Single-residue changes in a minibinder against an ASCH domain-containing protein

The target was an ASCH domain-containing protein from Lactobacillaceae.

Target sequence: MKALSLRADYAWDVLAGDKTVEYRSWSTKYRGDLLICATAQKIPETIPGHAIVVVRVKDVKKLGDRQYAWLLDHVRAIEPFPVKGRQRLFNVDDSLIKYHPEVDDENHPSHADAEAFANQYLVPLMY

Starting minibinder sequence: NIYDLFNYFQFQLDLLKGMPASEELIKVLQKELKQLKKDYEKAVKEYKKENKGKDKKEVEEELEKIEMKFEDLADNYLNLINKKKEEFAAQ

Predicted starting complex, target first:
């Protein structure tokens, strides 16, 4: 799967559904599934150095010189796993990705399911 | 090429100066931009010093990787700038 590294707080905002646009100075023709990885910078209440969520790159809009808006949607929860990020788009083995559709918004998760997922997979990795 | 991105970053900081309650953010980002330029130049200088006499194509490829690394770091600060602009536009 194509992957992109973000600051760990931005990666968390994508997971939470609060960040639907990623701004970059460069563009891509790639559309489809994108693995969001958090960089190693230690930011409190985040999960540094891990892949944490899968999204779709719906489109990329040019906003001006060296300003591109990557439109992200279809947020899918995964079990976070360690990843060493690389610049730009890089490849990560799909077999490492373990989905939890029971907590995806489109599946109307119960509060109990969302809490269990967070306590089991997110909280133990938080900095 | 990367200096064009550093100049764009500075231009975006200059646009923020016209927005209320932006002074502290601008001060932090100006410091980060200055440090980012210094770190990039240091990385290039150290690579060239340690790799004198290496194949020209290999050196160019490694310098491009260094450049791309620092461009990606700069993009994180552009996300902060754009978030501030969105907050201001929502008023």
């Amino acid at each position: 799967m194509k992957a992109l590294s973000l600051r760990a707080d931005y990666a968390w905002d994508v997971l939470a559904g609060d960040k639907t646009v990623e701004y970059r100075s460069w563009s891509t023709k790639y559309r489809g599934d994108l693995l969001i990885c958090a960089t190693a910078q230690k930011i409190p209440e985040t999960i540094p150095g891990h892949a944490i969520v899968v999204v779709r790159v719906k489109d990329v809009k040019k906003l001006g010189d060296r300003q591109y808006a990557w439109l992200l949607d279809h947020v899918r929860a995964i079990e976070p796993f360690p990843v060493k990020g690389r610049q730009r788009l890089f490849n990560v083995d799909d077999s490492l990705i373990k989905y939890h559709p029971e907590v995806d918004d489109e599946n109307h998760p119960s509060h109990a399911d969302a809490e269990a997922f967070a306590n089991q997979y997110l909280v133990p990795l938080m900095y | 090429n990367i200096y064009d991105l550093f100049n764009y970053f500075q231009f975006q900081l200059d646009l923020l100066k016209g927005m209320p309650a932006s002074e502290e953010l601008i001060k932090v980002l100006q410091k980060e931009l200055k440090q980012l330029k210094k770190d990039y130049e240091k990385a290039v200088k150290e690579y060239k010093k340690e790799n004198k006499g290496k194949d020209k194509k290999e050196v160019e490829e490694e310098l491009e990787k260094i450049e791309m690394k620092f461009e990606d770091l700069a993009d994180n600060y552009l996300n902060l700038i754009n978030k501030k602009k969105e907050e201001f536009a929502a008023q």

All structures were computed, as was every judgment that a change strengthened, weakened or preserved binding; nothing was measured.

(1) The first design carried M68F, in helix 3 of the binder, and gave a predicted gain over the starting sequence. The starting binder could not be placed reliably on the target, so M68 had no contacts to compare. F68 lay against target Q87 and R88, both in a loop. A rigid aromatic ring offers a broad face to glutamine and arginine side chains, and it may have anchored helix 3 better than the flexible methionine. This design became the incumbent.

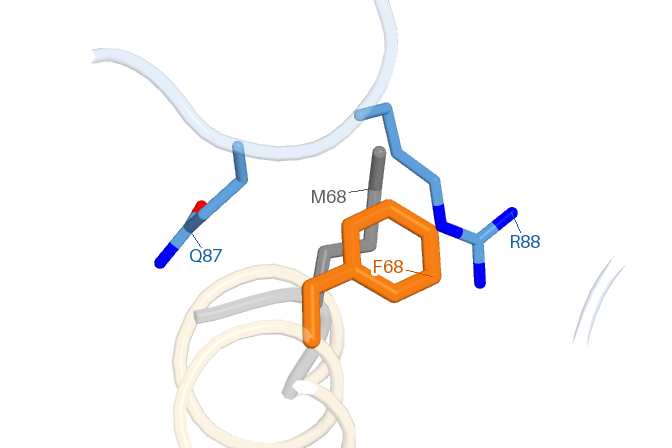
The M68F change beside target Q87 and R88, with the old side chain in gray, the new one in orange and target residues in blue. The close-ups each come from a single predicted structure, whose polar contacts are dashed; the description keeps to bonds found in a majority of the models.

(2) With N1R, at the binder's amino terminus, predicted binding was much weaker than for the incumbent. N1 had been linked to target R66 by a backbone hydrogen bond, whereas the variant had no dependable binding geometry. A backbone bond does not usually require a particular side chain, so the likelier cause was the arrival of a long, positively charged group near a target arginine. N1 was retained.

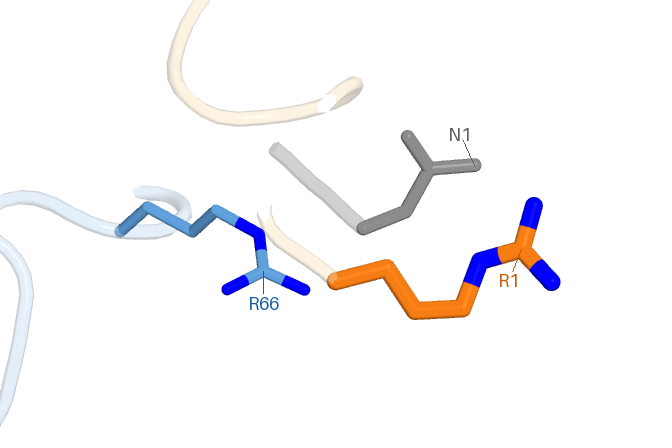
The N1R change, shown with target R66.

(3) The change L80V, in helix 3, left predicted binding essentially unchanged. L80 had only grazed target Y10, while V80 rested against it and formed a backbone hydrogen bond with it. Elsewhere, binder D72 gained hydrogen bonds to target W26 and the backbone of R88, along with contact with Q87. In exchange, binder K65 lost its backbone hydrogen bond to target Q87, and binder N76 lost contact with target Y10. These differences may have offset one another, and the change was not carried forward.

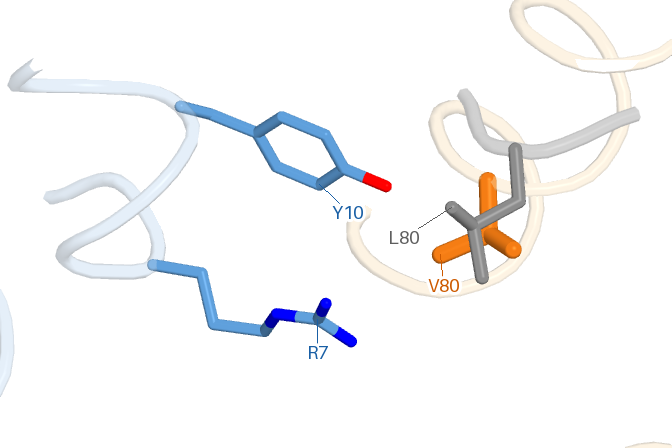
The L80V change, shown with target R7 and Y10.

(4) D75A, also in helix 3, produced a large predicted loss. In the incumbent, D75 sat against target R24 and S25 and formed hydrogen bonds to both the side chain and the backbone of S25. Alanine's methyl group cannot accept such bonds, which probably explains why the model found no convincing placement for the variant. The incumbent stood.

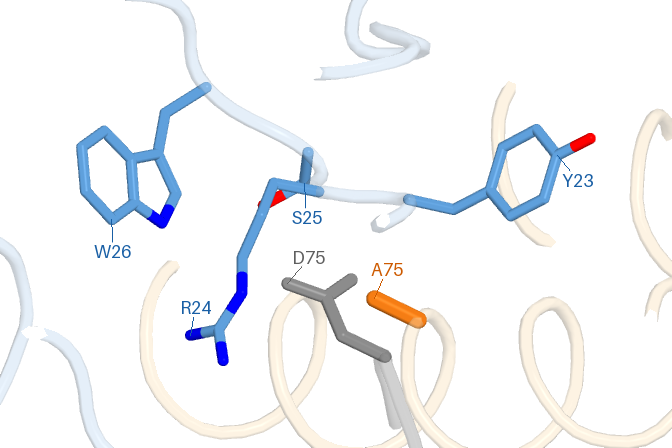
The D75A change, shown with target Y23, R24, S25 and W26.

(5) The design carrying L5R, in helix 1, was far less likely to bind, by the model. L5 had rested against target S25, and with arginine there the arrangement of the complex became uncertain. Target R66 lay nearby, so the change may have both removed a snug contact and introduced charge repulsion. It was discarded.

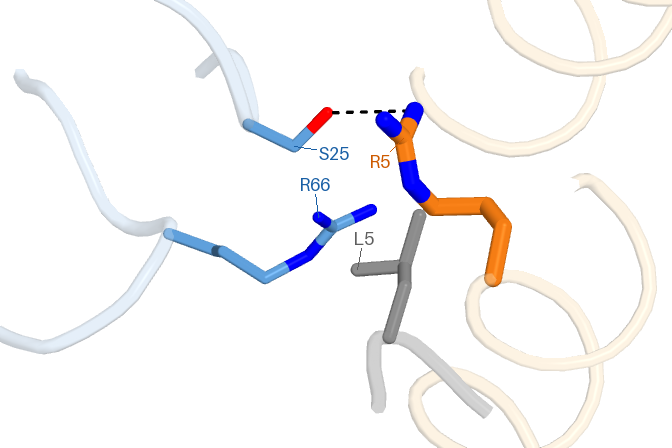
The L5R change, shown with target S25 and R66.

(6) L5K placed lysine at the same position, and predicted binding was again much weaker. No reliable complex emerged to show what became of the contact with target S25. Lysine and arginine differ in shape but are both long and positive, which suggested that this site disfavored such side chains. No neutral replacement was tried, so the cost of adding charge could not be separated from that of losing leucine. L5 stayed.

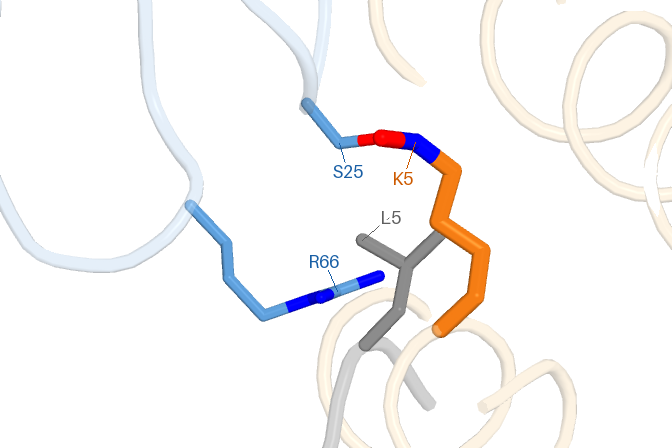
The L5K change, shown with target S25 and R66.

(7) E71I, in helix 3, led to a large predicted loss. E71 had formed salt bridges with target R66 and R88, joining separate loops of the target through its carboxylate. Isoleucine has no charge with which to pair with either arginine, and the loss of that link plausibly left the binder without a well-defined position. The change was dropped.

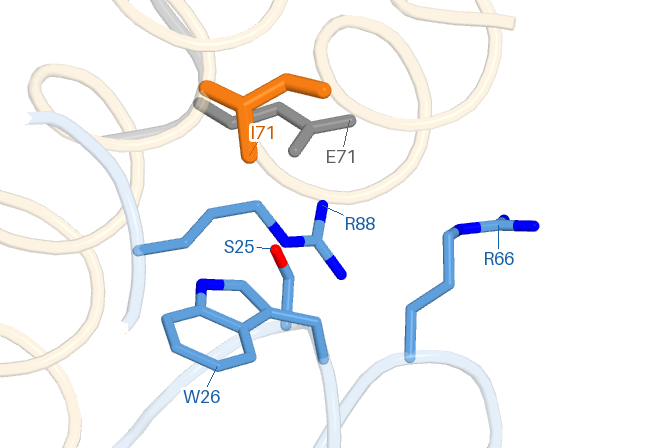
The E71I change, shown with target S25, W26, R66 and R88.

(8) L13Y, in helix 1, led to a large predicted gain. Neither leucine nor tyrosine made a consistent contact with the target. Binder D72 gained hydrogen bonds to target W26 and the R88 backbone and came against Q87, while binder K65 lost its backbone hydrogen bond to target Q87. The same rearrangement had accompanied L80V without benefit, so the contacts did not by themselves explain the result. The larger ring may have acted indirectly, through the way the binder's helices fitted together. M68F+L13Y became the incumbent.

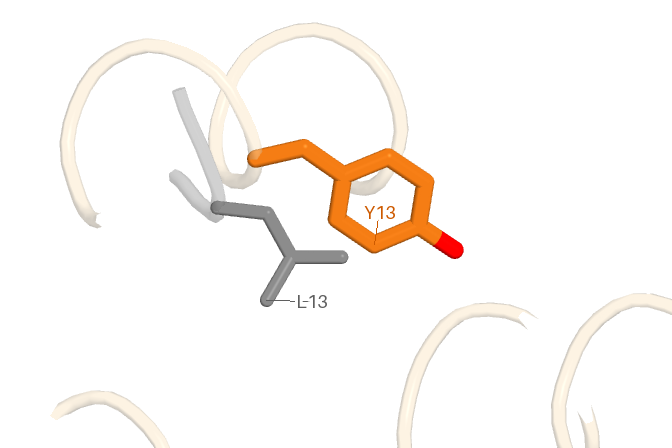
The L13Y change, with no target residue near enough to be drawn.

(9) With D75E, predicted binding became much weaker. In the new incumbent, D75 was hydrogen bonded to target W26 as well as to the side chain and backbone of S25, and it still lay against R24 and S25. Glutamate preserved the negative charge, yet the variant could not be positioned with confidence. Its extra methylene presumably carried the carboxylate beyond the spot where those hydrogen bonds converged, implying that charge alone was insufficient. Aspartate was kept.

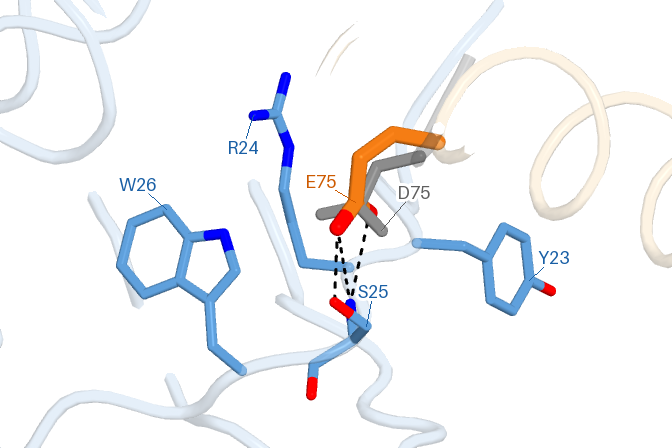
The D75E change, shown with target Y23, R24, S25 and W26.

(10) The design with L78I, in helix 3, was about as likely to bind as the incumbent, by the model. L78 had contacted target R24 and S25, whereas I78 contacted Y23 and S25. The two nonpolar isomers covered neighboring parts of the same stretch of the target, apparently to similar effect. The incumbent kept its leucine.

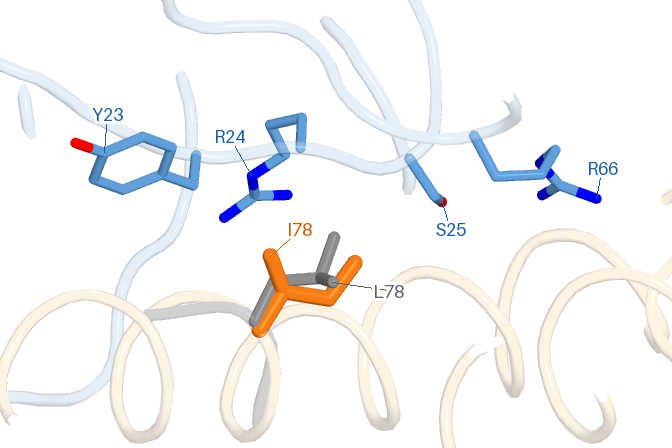
The L78I change, shown with target Y23, R24, S25 and R66.

(11) D75F brought a large predicted loss. Phenylalanine could not reproduce the hydrogen bonds from D75 to target S25 and W26, and the model gave no trustworthy complex. Added nonpolar surface seemed to be no substitute for a polar partner to these residues, and the ring may also have been too bulky. The change was rejected.

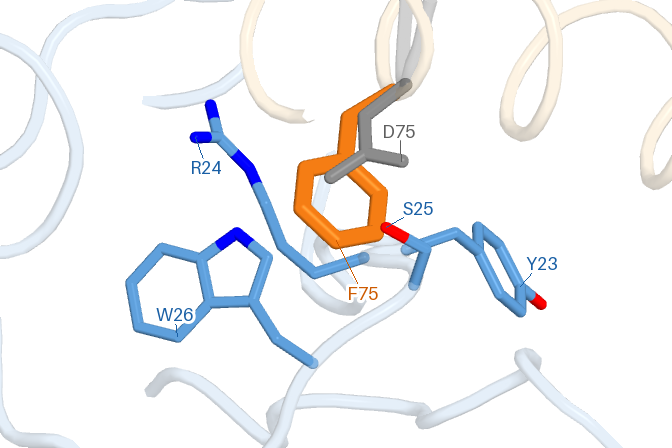
The D75F variant laid onto the earlier design's pose, with target Y23, R24, S25 and W26.

(12) G53K, in a loop of the binder, made predicted binding weaker. Neither residue was in sustained contact with the target, but the interface changed elsewhere. Binder E71 came against target W26, binder D75 formed a salt bridge with target R24, and binder L80 gained a backbone hydrogen bond to target Y10. Meanwhile, target R66 lost its backbone hydrogen bond with binder N1 and its salt bridge with binder E71, and binder L5 left target S25. Glycine permits backbone angles that are unfavorable for lysine, so an altered loop may have shifted the helices. G53 was retained.

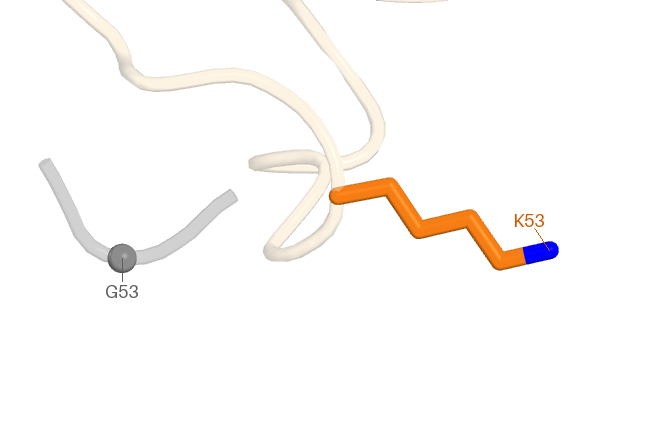
The G53K change, with the old binder laid onto the new pose and no target residue near enough to be drawn.

(13) N79R, in helix 3, made the design far less likely to bind, by the model. N79 had nestled against target Y10 and Y23 while forming hydrogen bonds to K19, E22 and the backbone of Y23. Its compact amide can both donate and accept hydrogen bonds, which suits a site containing both charges. Arginine is much longer, its side chain acts only as a donor, and it would bring positive charge toward target K19. Any of these could explain why the variant had no settled placement. It was not kept.

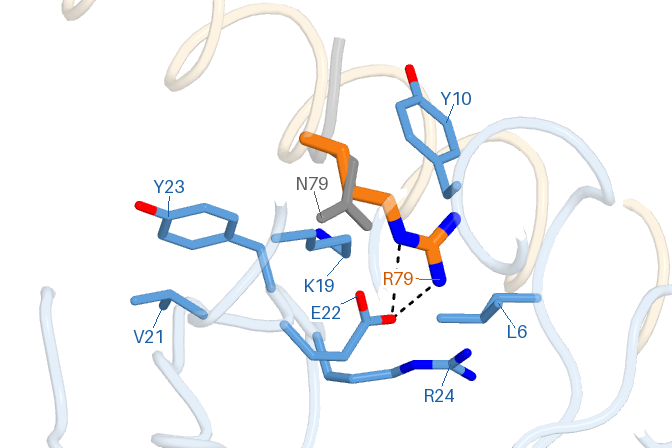
The N79R change among target residues including Y10, K19, E22 and Y23.

(14) D75S resulted in a large predicted loss. This variant could still be placed on the target, but S75 only brushed target Y23, R24 and S25, and the hydrogen bonds that D75 had made to S25 and W26 were absent. Binder F68 also lost contact with target Q87. Serine is polar, but being shorter and uncharged, it appeared unable to stand in for the carboxylate. The incumbent was unchanged.

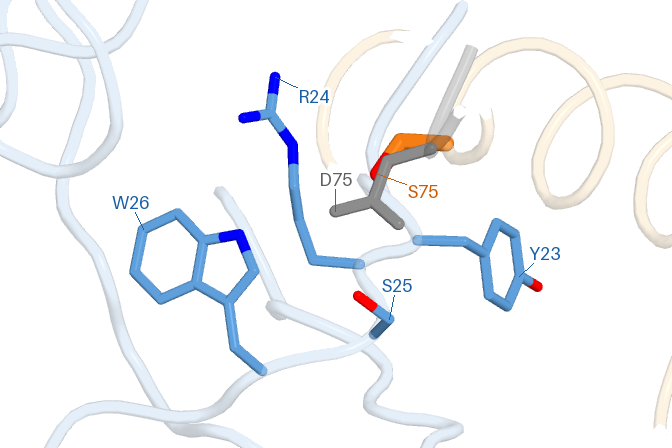
The D75S change, shown with target Y23, R24, S25 and W26.

(15) For D75W, predicted binding was much weaker. The binder's position on the target was no longer well determined, probably because the large indole crowded the site and could not replace the hydrogen bonds to target S25 and W26. Taken with alanine, glutamate, phenylalanine and serine, this suggested that the site required a carboxylate at the particular reach of aspartate. D75 remained.

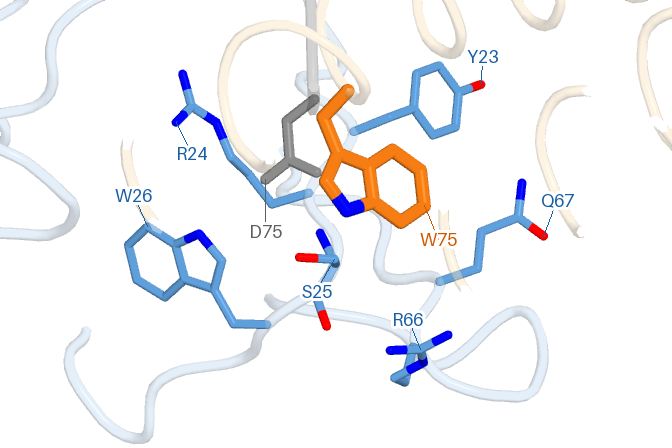
The D75W change, shown with target Y23, R24, S25, W26, R66 and Q67.

(16) For K37Q, in helix 2, predicted binding was stronger. Neither K37 nor Q37 held a persistent contact with the target, and the contacts differed only in that binder L78 gained target Q67 and lost S25. That small exchange did not clearly account for the result. Removing a positive charge may have eased the approach to an arginine-rich face of the target. M68F+L13Y+K37Q became the incumbent.

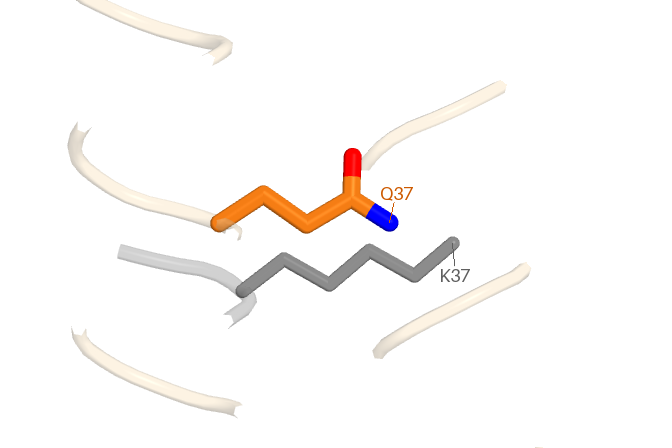
The K37Q change, with no target residue near enough to be drawn.

(17) D4Y, in helix 1, gave a predicted loss. D4 had made a backbone hydrogen bond to target R66, whereas Y4 lay against D65 and R66 without that bond. Binder Y8 also came against target Q67, while binder L78 lost its contact with that residue. The new aromatic contacts apparently did not repay the loss of the hydrogen bond and of a negative charge near target R66. The change was set aside.

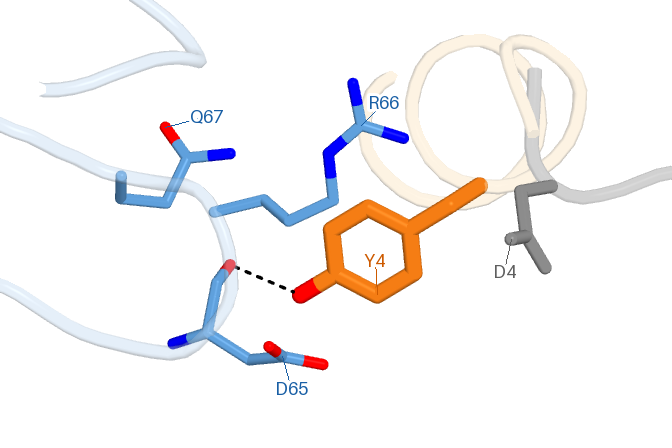
The D4Y change, with the old binder laid onto the new pose, beside target D65, R66 and Q67.

(18) Q12L, in helix 1, gave a large predicted gain. Position 12 had no lasting contact with the target before or after, but the binder shifted on the target. Binder Y13 now lay against target R7 and formed a hydrogen bond to Y10, while binder K17 came close to the like charge of target R7. Binder D72 lost a salt bridge with target R24, and binder D75 and N76 lost their packing against target S25 and R7, respectively. Leucine favors helices and may have improved the binder's internal packing, bringing helix 1 into a position that outweighed these costs. The change was kept.

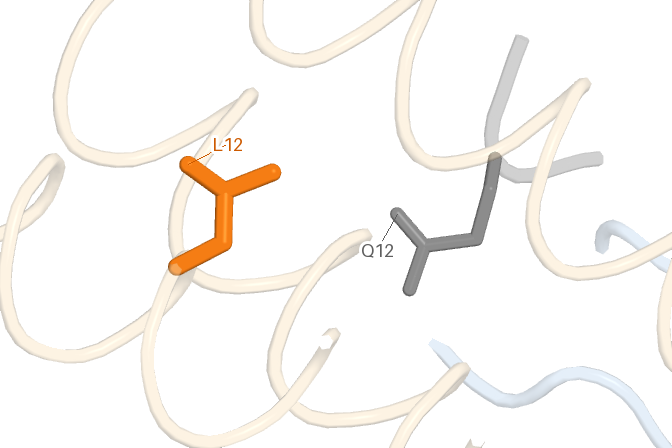
The Q12L change, with the old binder laid onto the new pose and no target residue near enough to be drawn.

The best design overall was M68F+L13Y+K37Q+Q12L. Its predicted binding was much stronger than that of the starting sequence, and its interface was modelled with confidence.

Final sequence: NIYDLFNYFQFLYDLLKGMPASEELIKVLQKELKQLQKDYEKAVKEYKKENKGKDKKEVEEELEKIEFKFEDLADNYLNLINKKKEEFAAQ

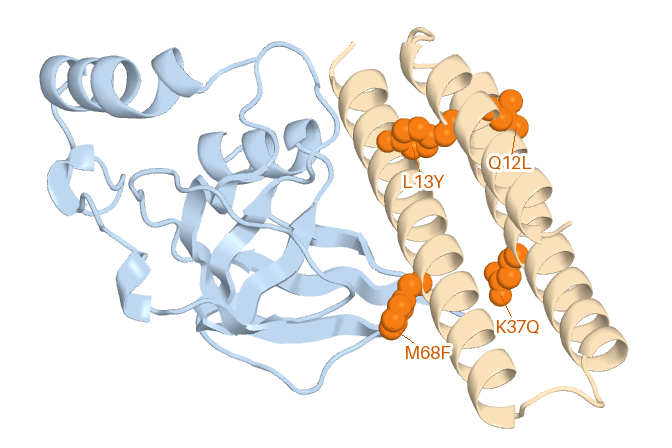
The whole final complex, with the target in pale blue, the binder in pale orange and the side chains that differ from the start as orange spheres.

The predictions favored an interface carried by binder helix 3, with short polar side chains at its center. Position 75 needed aspartate, which in the final complex formed hydrogen bonds to target S25 and W26 and a salt bridge with R24. Asparagine suited position 79, where it met target Y10, K19, E22 and Y23. Glutamate at 71 paired with target R88, and phenylalanine at 68 covered target Q87 and R88. Position 78 accepted leucine or isoleucine, and position 80 leucine or valine. Binder E67, F70, N82 and K83 met target R88, R66, Y23 and D13, respectively, although their importance was not tested.

On the other helices, the predictions favored leucine at 12, tyrosine at 13 and glutamine at 37, none of which contacted the target steadily when introduced. In the final complex, however, Y13 engaged target R7 and Y10, and Q37 formed a hydrogen bond to target D65 and lay against R66. Salt bridges from binder D14, K17 and E41 to target R7, D9 and R66, respectively, completed the interface.

The predictions disfavored every replacement tried for binder D75, even glutamate, as well as isoleucine at 71, tyrosine at 4 and lysine in place of the loop glycine at 53. They also disfavored the long, positive side chains tried at binder positions 1, 5 and 79. Overall, they favored meeting this target's arginines with acidic side chains and suitably placed aromatic rings, while preserving the close hydrogen bonding of binder D75 and N79.